A protein surface that mixes exposed nonpolar side chains with charged ones sets its partner a double task: it must cover the greasy patches without stripping water from charges it cannot pair. The bacterial MmcQ-like protein presents such a site, with aromatic and aliphatic residues lying beside lysines on a group of strands and loops.

The target sequence is: MNPNTTLHKYLINLPAALLDYPFGDDIHVYKVEGKVFAIYFEDAKSKRLNLKCDPVLAEQLRMVFSEVTPGYHMNKKHWNTVDLTGNLPQSEVFKQIDHSYALIVKKLPKAVKQRLRIQHEGLAWLS

The starting design, a helical minibinder of 64 residues, is: DFAVEEAYFERRKEDPLVKLAYRILRGQGLSREQAIRQTVGFMRELHGDDPDFRAEMRALAAAQ

Computed backbone of the complex, before any changes:
């Protein structure tokens, strides 16, 4: 994924987000405090974003949006795949990113969450 | 050290993500041991807070 894209900038600007390439340039892994919240896959025909999701919401999103399918190469109960080549509005993609990030941060140790809140003014909405 | 990672890999090598990660890492020239360590390391980052994953890893460690 081009590092200047709006999508990449949204992902990396989440508080304490880090980008990693554990499997080379074609798979982009976004982490917070060592936990994965987004995986971007790209090949010649597709661009996919894997996001963690509450299981009930995950099924609802799949029913509403044709671009949202069970997690590509993932545990399908907790992960969705968003097809970025379709017509899903960018605002909806960002909502699903926020949800994934919030699920991960919510489960971080209390001391870690407190440190993040001190360092990042925007995290109050995640408590 | 490696015994737990190898045991996890052998149990999960047909899992699509495990299989994909291992195949890519081996294709990059990593040895079998290096590829297994990195694949399982990634699974820890992905599922580390999952109670089922943690229980599996504890059971594998106890069996060594």
């Amino acid at each position: 994924m081009n590092p200047n894209t709006t999508l990449h900038k949204y992902l990396i600007n989440l508080p304490a987000a880090l980008l990693d390439y554990p499997f080379g340039d074609d798979i982009h892994v976004y982490k917070v405090e060592g936990k994965v919240f987004a995986i971007y896959f790209e090949d010649a025909k597709s661009k996919r974003l894997n996001l963690k999701c509450d299981p009930v919401l995950a099924e609802q999103l799949r029913m509403v949006f044709s671009e949202v399918t069970p997690g590509y190469h993932m545990n399908k109960k907790h992960w969705n795949t968003v097809d970025l080549t379709g017509n899903l509005p960018q605002s909806e993609v960002f909502k699903q990113i926020d949800h994934s990030y919030a699920l991960i941060v919510k489960k971080l140790p209390k001391a870690v969450k407190q440190r993040l809140r001190i360092q990042h003014e925007g995290l109050a909405w995640l408590s | 050290d490696f015994a737990v990672e190898e045991a996890y890999f052998e149990r999960r090598k047909e899992d699509p993500l495990v299989k994909l990660a291992y195949r890519i890492l081996r294709g990059q020239g990593l040895s079998r041991e290096q590829a297994i360590r990195q694949t399982v390391g990634f699974m820890r980052e992905l599922h580390g807070d999952d109670p089922d994953f943690r229980a599996e890893m504890r059971a594998l460690a106890a069996a060594q």

Every structure and every effect on binding described here comes from computation, and none from experiment.

In the starting model, binder helix 2 lies against target F23, I27, F41, H73 and M74. Helix 3 sets F42 against target P22, F23 and V29, and L46 among target V36, I39, M74 and W79. Binder E45 and D49 form salt bridges with target K31 and K35, respectively.

Trial 1 makes the substitution D50E in the binder loop after helix 3, and is predicted to strengthen binding. The aspartate has no lasting contact with the target, whereas the glutamate forms a salt bridge with target K52, rests against H78 and hydrogen-bonds to W79. The charge is unchanged, so the benefit probably comes from the reach of an extra methylene group. Binder D49 also trades target K35 for K52 and K107, and the backbone of binder L46 gains a hydrogen bond to target K52. E50 is carried forward.

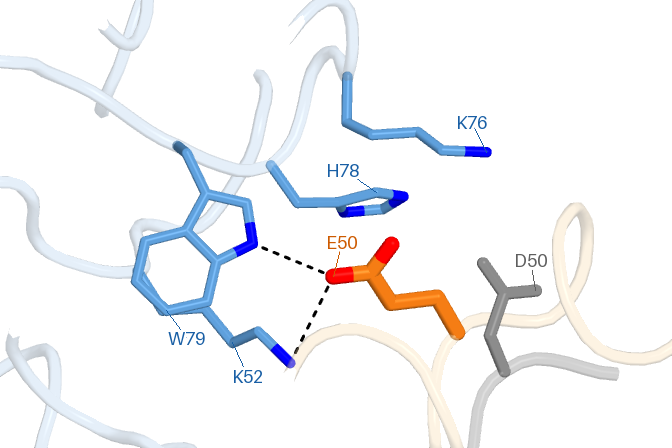
Binder D50E is shown with the old side chain in gray, the new one in orange, and target K52, K76, H78 and W79 in blue. Throughout, dashed lines are the polar contacts of just the one model drawn; only those that persist from model to model count as bonds in the text.

Trial 2 pairs L17N in helix 2 with R44W in helix 3, a combination predicted to weaken binding. Binder L17 lies against target H73 and M74, and asparagine replaces that packing with a hydrogen bond to the H73 backbone. Position 44 only grazes target K35 with either side chain, and binder L25 loses target F23. Lost nonpolar contact is a plausible cause, although the substitutions are not tested separately. Neither is kept.

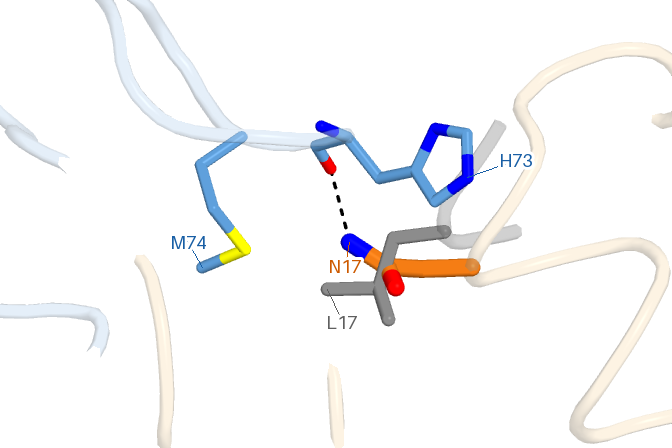
Binder L17N appears beside target H73 and M74.

In trial 3, A21I in helix 2 is predicted to weaken binding. Alanine and isoleucine both touch target F23. Elsewhere, binder F42 gains target V36 and binder H47 gains target N75, but binder L17 parts from target M74. Isoleucine branches close to the backbone and may fit this helical position awkwardly, so alanine stays.

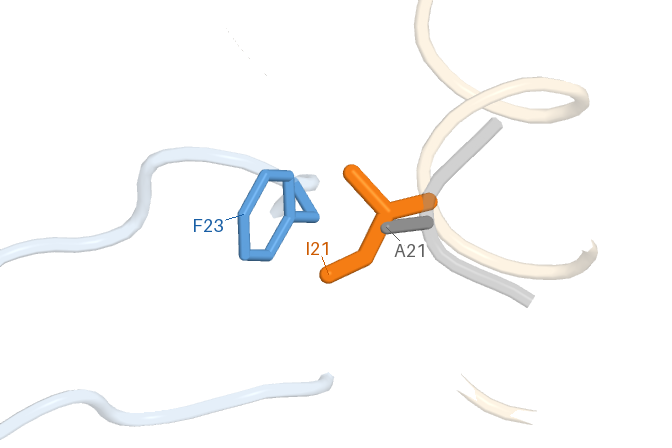
Binder A21I is drawn with target F23.

Trial 4 combines Q28F in helix 2 with D52A in helix 4, and binding is predicted to weaken. The glutamine skims target P22, F23 and G24, while the phenylalanine settles against F23. The alanine gives up the aspartate's faint contact with target H78. These contacts do not explain the decline, but an added aromatic contact is evidently no guarantee of improvement. The pair is set aside.

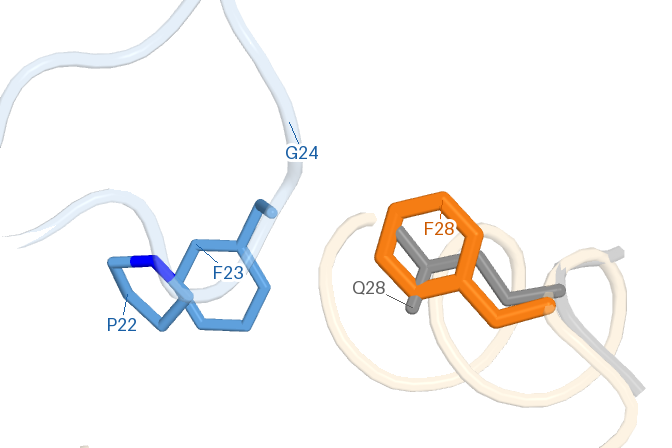
Binder Q28F is seen near target P22, F23 and G24.

A21L and E50T, made together in trial 5, are predicted to weaken binding greatly. Leucine touches target F23 as alanine does, but threonine keeps none of the glutamate's contacts with target K52, H78 and W79. Helix 3 also loses backbone hydrogen bonds to target V36 and K52, and its H47 leaves target W79. A short, neutral residue at position 50 seems to loosen this whole region, though the leucine may share the blame.

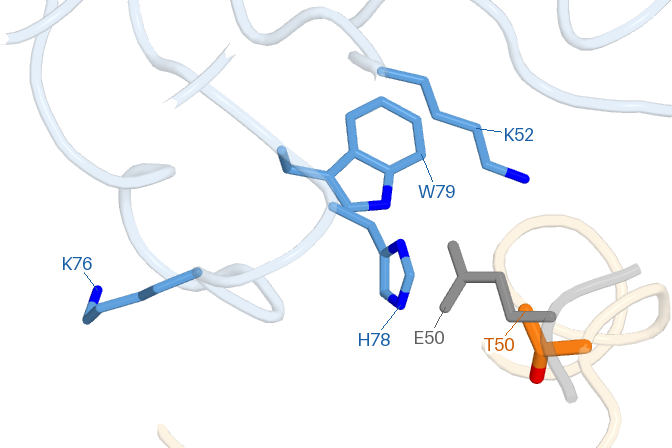
Binder E50T is shown with target K52, K76, H78 and W79.

Trial 6 joins A21L to H47N at the end of helix 3, and is predicted to weaken binding. Leucine again meets target F23. The histidine lies against target W79, whereas the smaller asparagine only brushes N75 and W79. Binder E50 gains a salt bridge to target K107, but the losses include binder L17's contact with target M74 and binder L46's backbone hydrogen bond to target K52. Either the missing ring or the added bulk could be responsible.

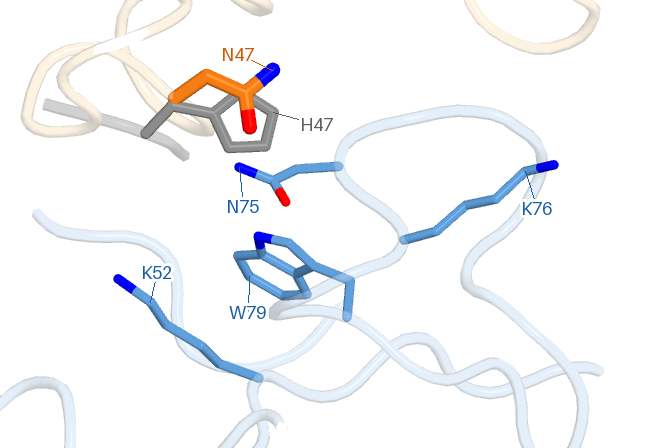
Binder H47N appears with target K52, N75, K76 and W79.

With L17Q and H47V, trial 7 is predicted to weaken binding sharply. In the best design so far, L17 covers target H73 and M74, and H47 leans on target W79. The variant cannot be placed reliably on the target, so its contacts are unknown. Disturbing the packing of both helices at once may be more than the interface tolerates.

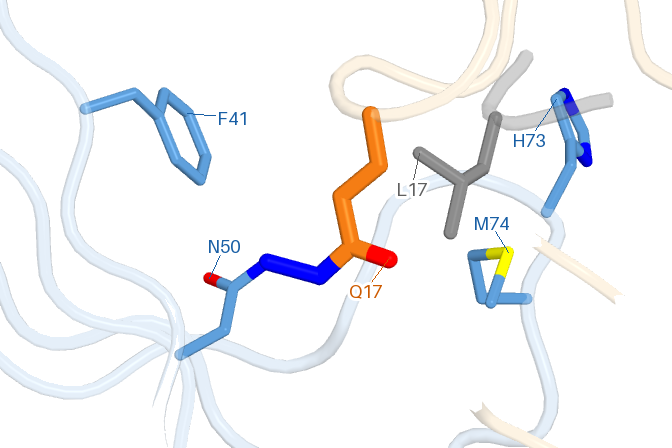
Binder L17Q is drawn with target F41, N50, H73 and M74.

Trial 8 introduces P16Y, at the start of helix 2, along with E50S, and the predicted weakening is large. The substitutions remove a proline that rests on target H73 and the glutamate that engages target K52, H78 and W79. No trustworthy bound arrangement emerges. Serine, like threonine, lacks the charge and reach of glutamate, but its effect cannot be separated from that of the bulky tyrosine.

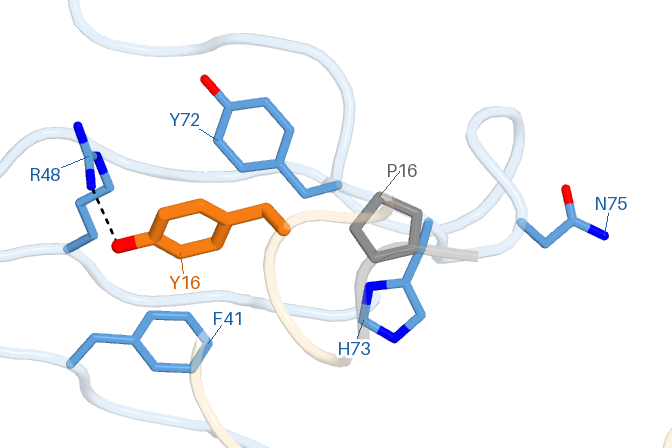
Binder P16Y is shown with target F41, R48, Y72, H73 and N75.

In trial 9, L46F and E50D are predicted to weaken binding. Leucine sits among target V36, I39, M74 and W79, whereas phenylalanine lies against P22, V29, K31 and V36, and the binder shifts. Aspartate keeps the hydrogen bond to target W79 but not the salt bridge to K52, and binder E45 loses its pairing with target K31. The ring may be too large for the leucine's place, and the shorter acid is already disfavored by trial 1. The best design so far still carries D50E alone.

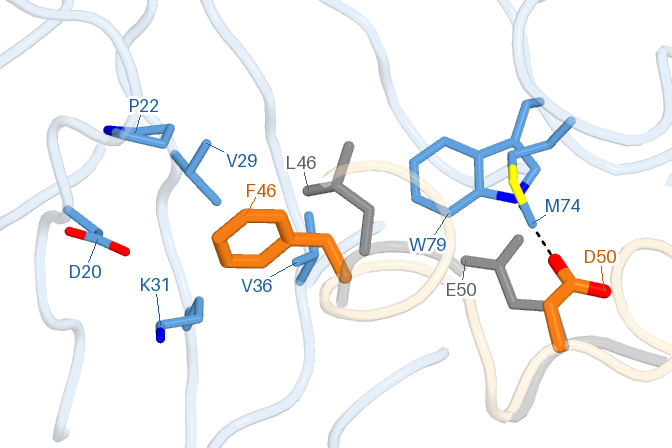
Binder L46F and E50D are shown, with the old binder laid onto the new pose, near target D20, P22, V29, K31, V36, M74 and W79.

Trial 10 combines R12H in helix 1 with A21M, and is predicted to strengthen binding. Position 12 has no stable target contact before or after. Methionine keeps the alanine's contact with target F23 and extends to P22, while binder L17 and L20 also close on F23 and binder L25 leaves it. An unbranched, flexible chain may adapt to this target loop better than isoleucine or leucine, although a contribution from H12 cannot be excluded. Both substitutions are carried forward.

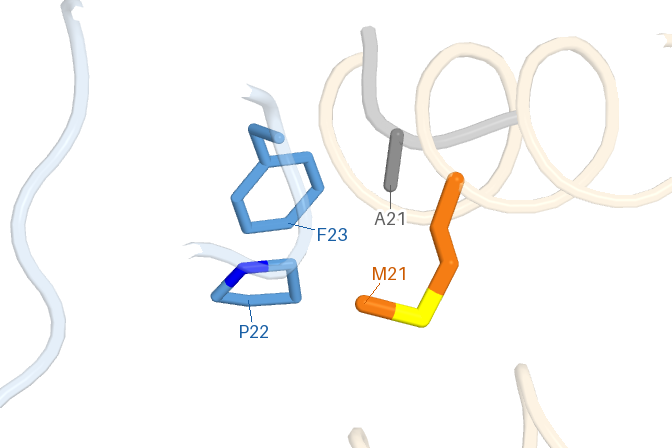
Binder A21M appears beside target P22 and F23.

P16S, the only substitution in trial 11, is predicted to weaken binding. Serine touches target H73 just as proline does, so the contacts offer no explanation. Proline restricts the backbone and often suits the first turn of a helix, and that rigidity may matter here. P16 is retained.

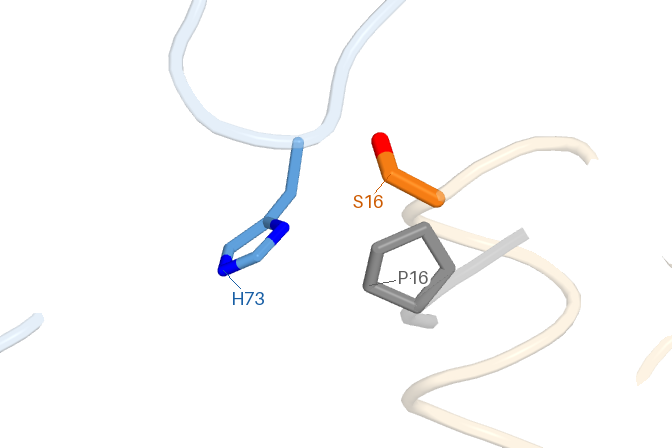
Binder P16S is drawn with target H73.

Trial 12 makes V18I in helix 2, and binding is predicted to weaken. Neither side chain engages the target steadily, yet binder M21 loses target P22 and binder D52 loses a hydrogen bond to target N75. The effect is presumably indirect, perhaps transmitted through the binder's own packing. Valine stays.

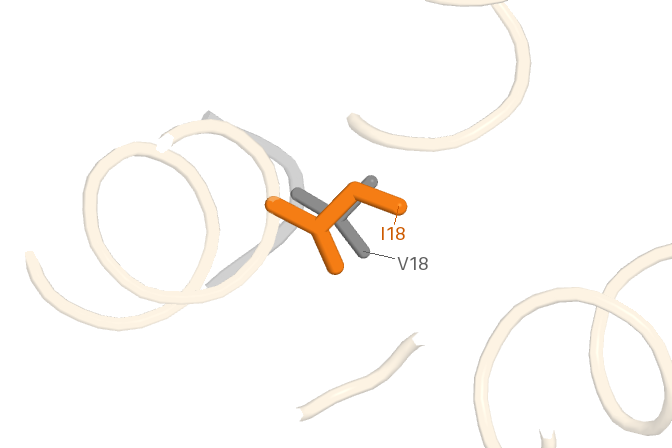
Binder V18I is shown with no target residue close enough to draw.

In trial 13, L20F in helix 2 is predicted to weaken binding markedly. The leucine contacts target F23, while the phenylalanine lies on I27 instead. Binder L17 loses target F23 and binder M21 loses target P22, although binder L25 returns to F23 and binder F42 gains target I39. Farther off, binder E50 loses a hydrogen bond to target N75. The larger, rigid ring appears to unsettle a closely fitted cluster, and it is not kept.

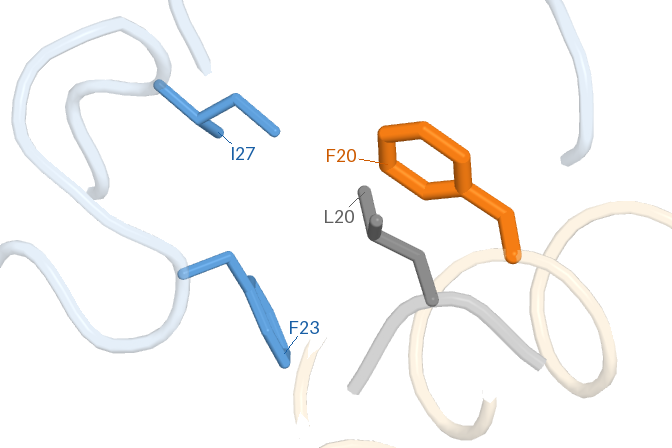
Binder L20F is seen with target F23 and I27.

Trial 14 makes the loop substitution D49N, which is predicted to weaken binding greatly. The aspartate forms salt bridges with target K52 and K107, whereas asparagine makes only glancing contact with K35 and K107. Because the side chains are nearly the same size, the lost negative charge is the likely cause. The disturbance reaches helix 2, where binder L17, L20 and M21 lose target H73, F23 and P22, respectively.

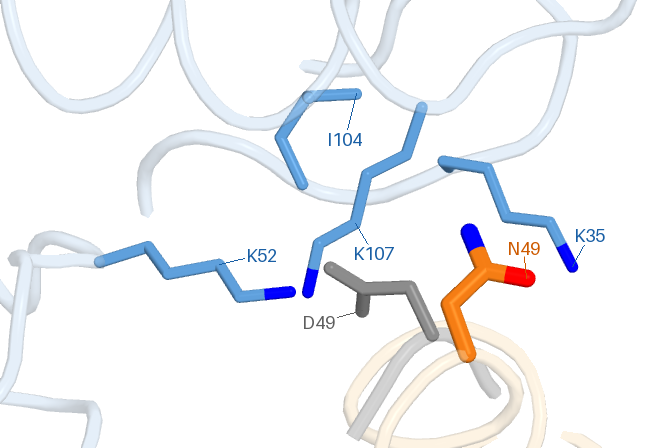
Binder D49N appears with target K35, K52, I104 and K107.

D49S and E50Q together, in trial 15, are predicted to weaken binding severely. They remove the carboxylates that pair with target K52 and K107, and the variant's placement is too uncertain for new contacts to be read. Glutamine preserves the length of glutamate but not its charge. The result agrees with a preference for an acidic loop, though trial 14 suggests that neutralizing position 49 could suffice. Both acids remain.

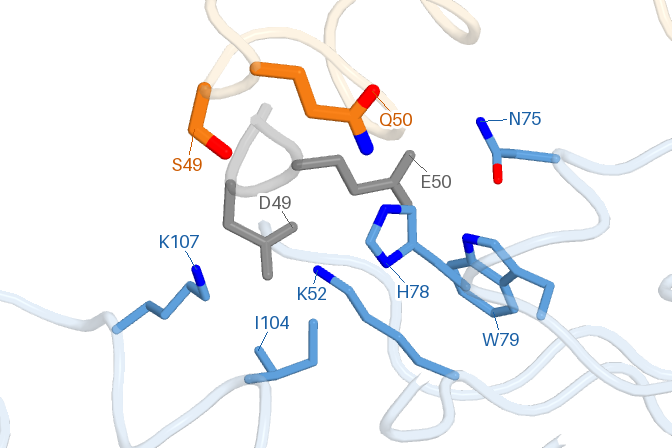
Binder D49S and E50Q are drawn with target K52, N75, H78, W79, I104 and K107.

Trial 16 combines V18I with R58E in helix 4, and is predicted to leave binding about the same. Neither position holds a target contact before or after, but the binder shifts. Its D15 meets target Y72, its P16 moves from target H73 to F41 and R48, and its L17 leaves target F23 and H73. Since V18I alone is unfavorable, R58E may compensate, possibly by making the binder more negative opposite a lysine-rich site. The pair is not adopted.

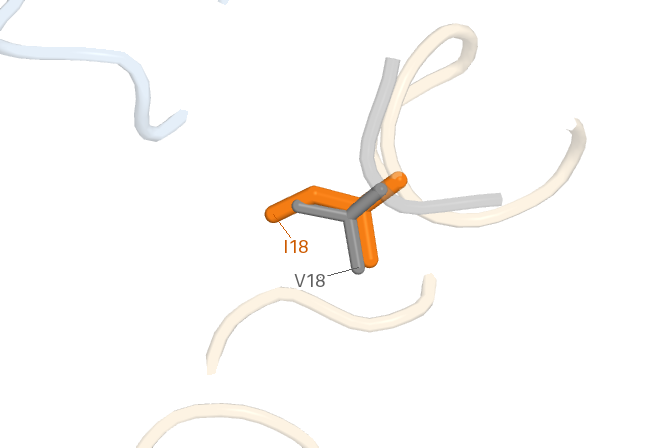
Binder V18I is shown with the old binder laid onto the new pose and no target residue near enough to draw.

Trial 17 combines L46V with R58E, and is predicted to strengthen binding. Valine keeps target V36 and W79 but gives up the leucine's contact with M74 and its backbone hydrogen bond to K52. Position 58 still has no steady partner. The binder shifts much as in trial 16, bringing its D15 to target Y72 and its P16 to target F41 and R48. The smaller side chain may suit this arrangement, but valine is not tested alone. Both substitutions enter the best design so far.

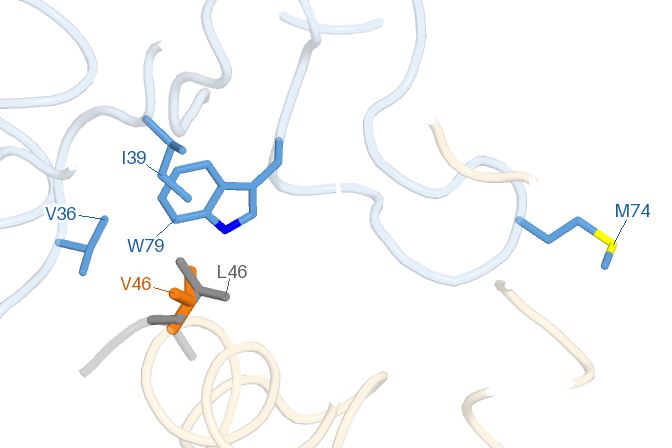
Binder L46V appears with target V36, I39, M74 and W79.

In trial 18, V46L and the helix 4 substitution E56W are predicted to weaken binding greatly. Leucine recovers target M74 and the backbone hydrogen bond to K52, while neither residue at position 56 engages the target steadily. The binder shifts back toward target H73, losing the contacts of its D15 and P16 with target Y72, F41 and R48. E58 is still present, so it does not fix the arrangement by itself. The decline could reflect the leucine, the lost acid or the added tryptophan, and neither substitution is kept.

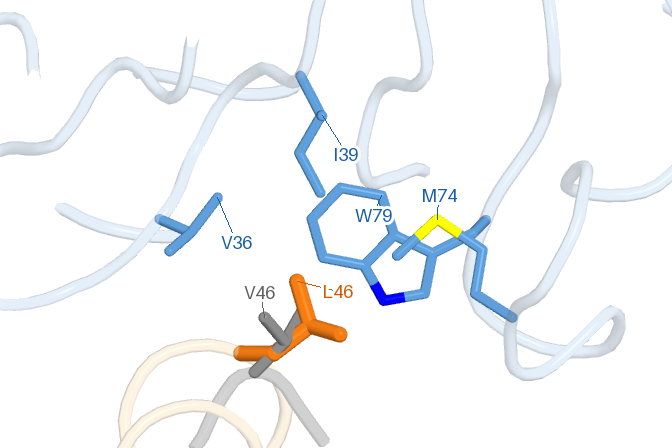
Binder V46L is drawn with target V36, I39, M74 and W79.

The best design overall is that of trial 17, which carries R12H, A21M, L46V, D50E and R58E. Its interface is modelled with confidence, and it is predicted to bind far more strongly than the starting design.

Its sequence is: DFAVEEAYFERHKEDPLVKLMYRILRGQGLSREQAIRQTVGFMREVHGDEPDFRAEMEALAAAQ

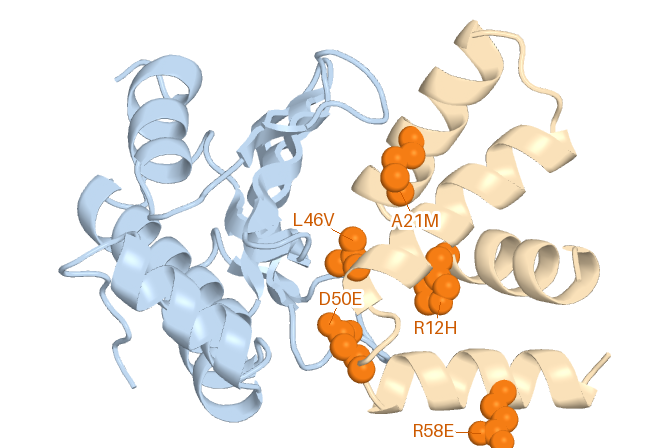
The whole final complex is shown with the target in pale blue, the binder in pale orange and the side chains that differ from the start as orange spheres.

The predictions favor a binder that covers target F23, I27, I39 and F41 with a largely aliphatic face, supplied here by L17, L20, M21, I24 and L25, with proline at position 16. On helix 3, the favored design sets F42 against target F23, V29 and I39, a compact nonpolar residue at position 46 against target V36 and W79, and H47 against target W79, while its E45 pairs with target K31. In the following loop, the predictions favor aspartate at position 49 and glutamate at position 50. That preference comes from the arrangement before the shift, since in the final model E50 retains its hydrogen bond to target W79 but the loop's salt bridges are no longer seen.

The predictions argue against neutralizing that loop, shortening binder E50, or placing serine at position 16, phenylalanine at position 20 or isoleucine at position 21. Polar residues at position 17, replacements for H47 and an aromatic ring at position 46 also fare poorly, though only in combination with other substitutions. Across this site, side chains that fit the nonpolar surface and acids that face the lysines are favored over bulk alone.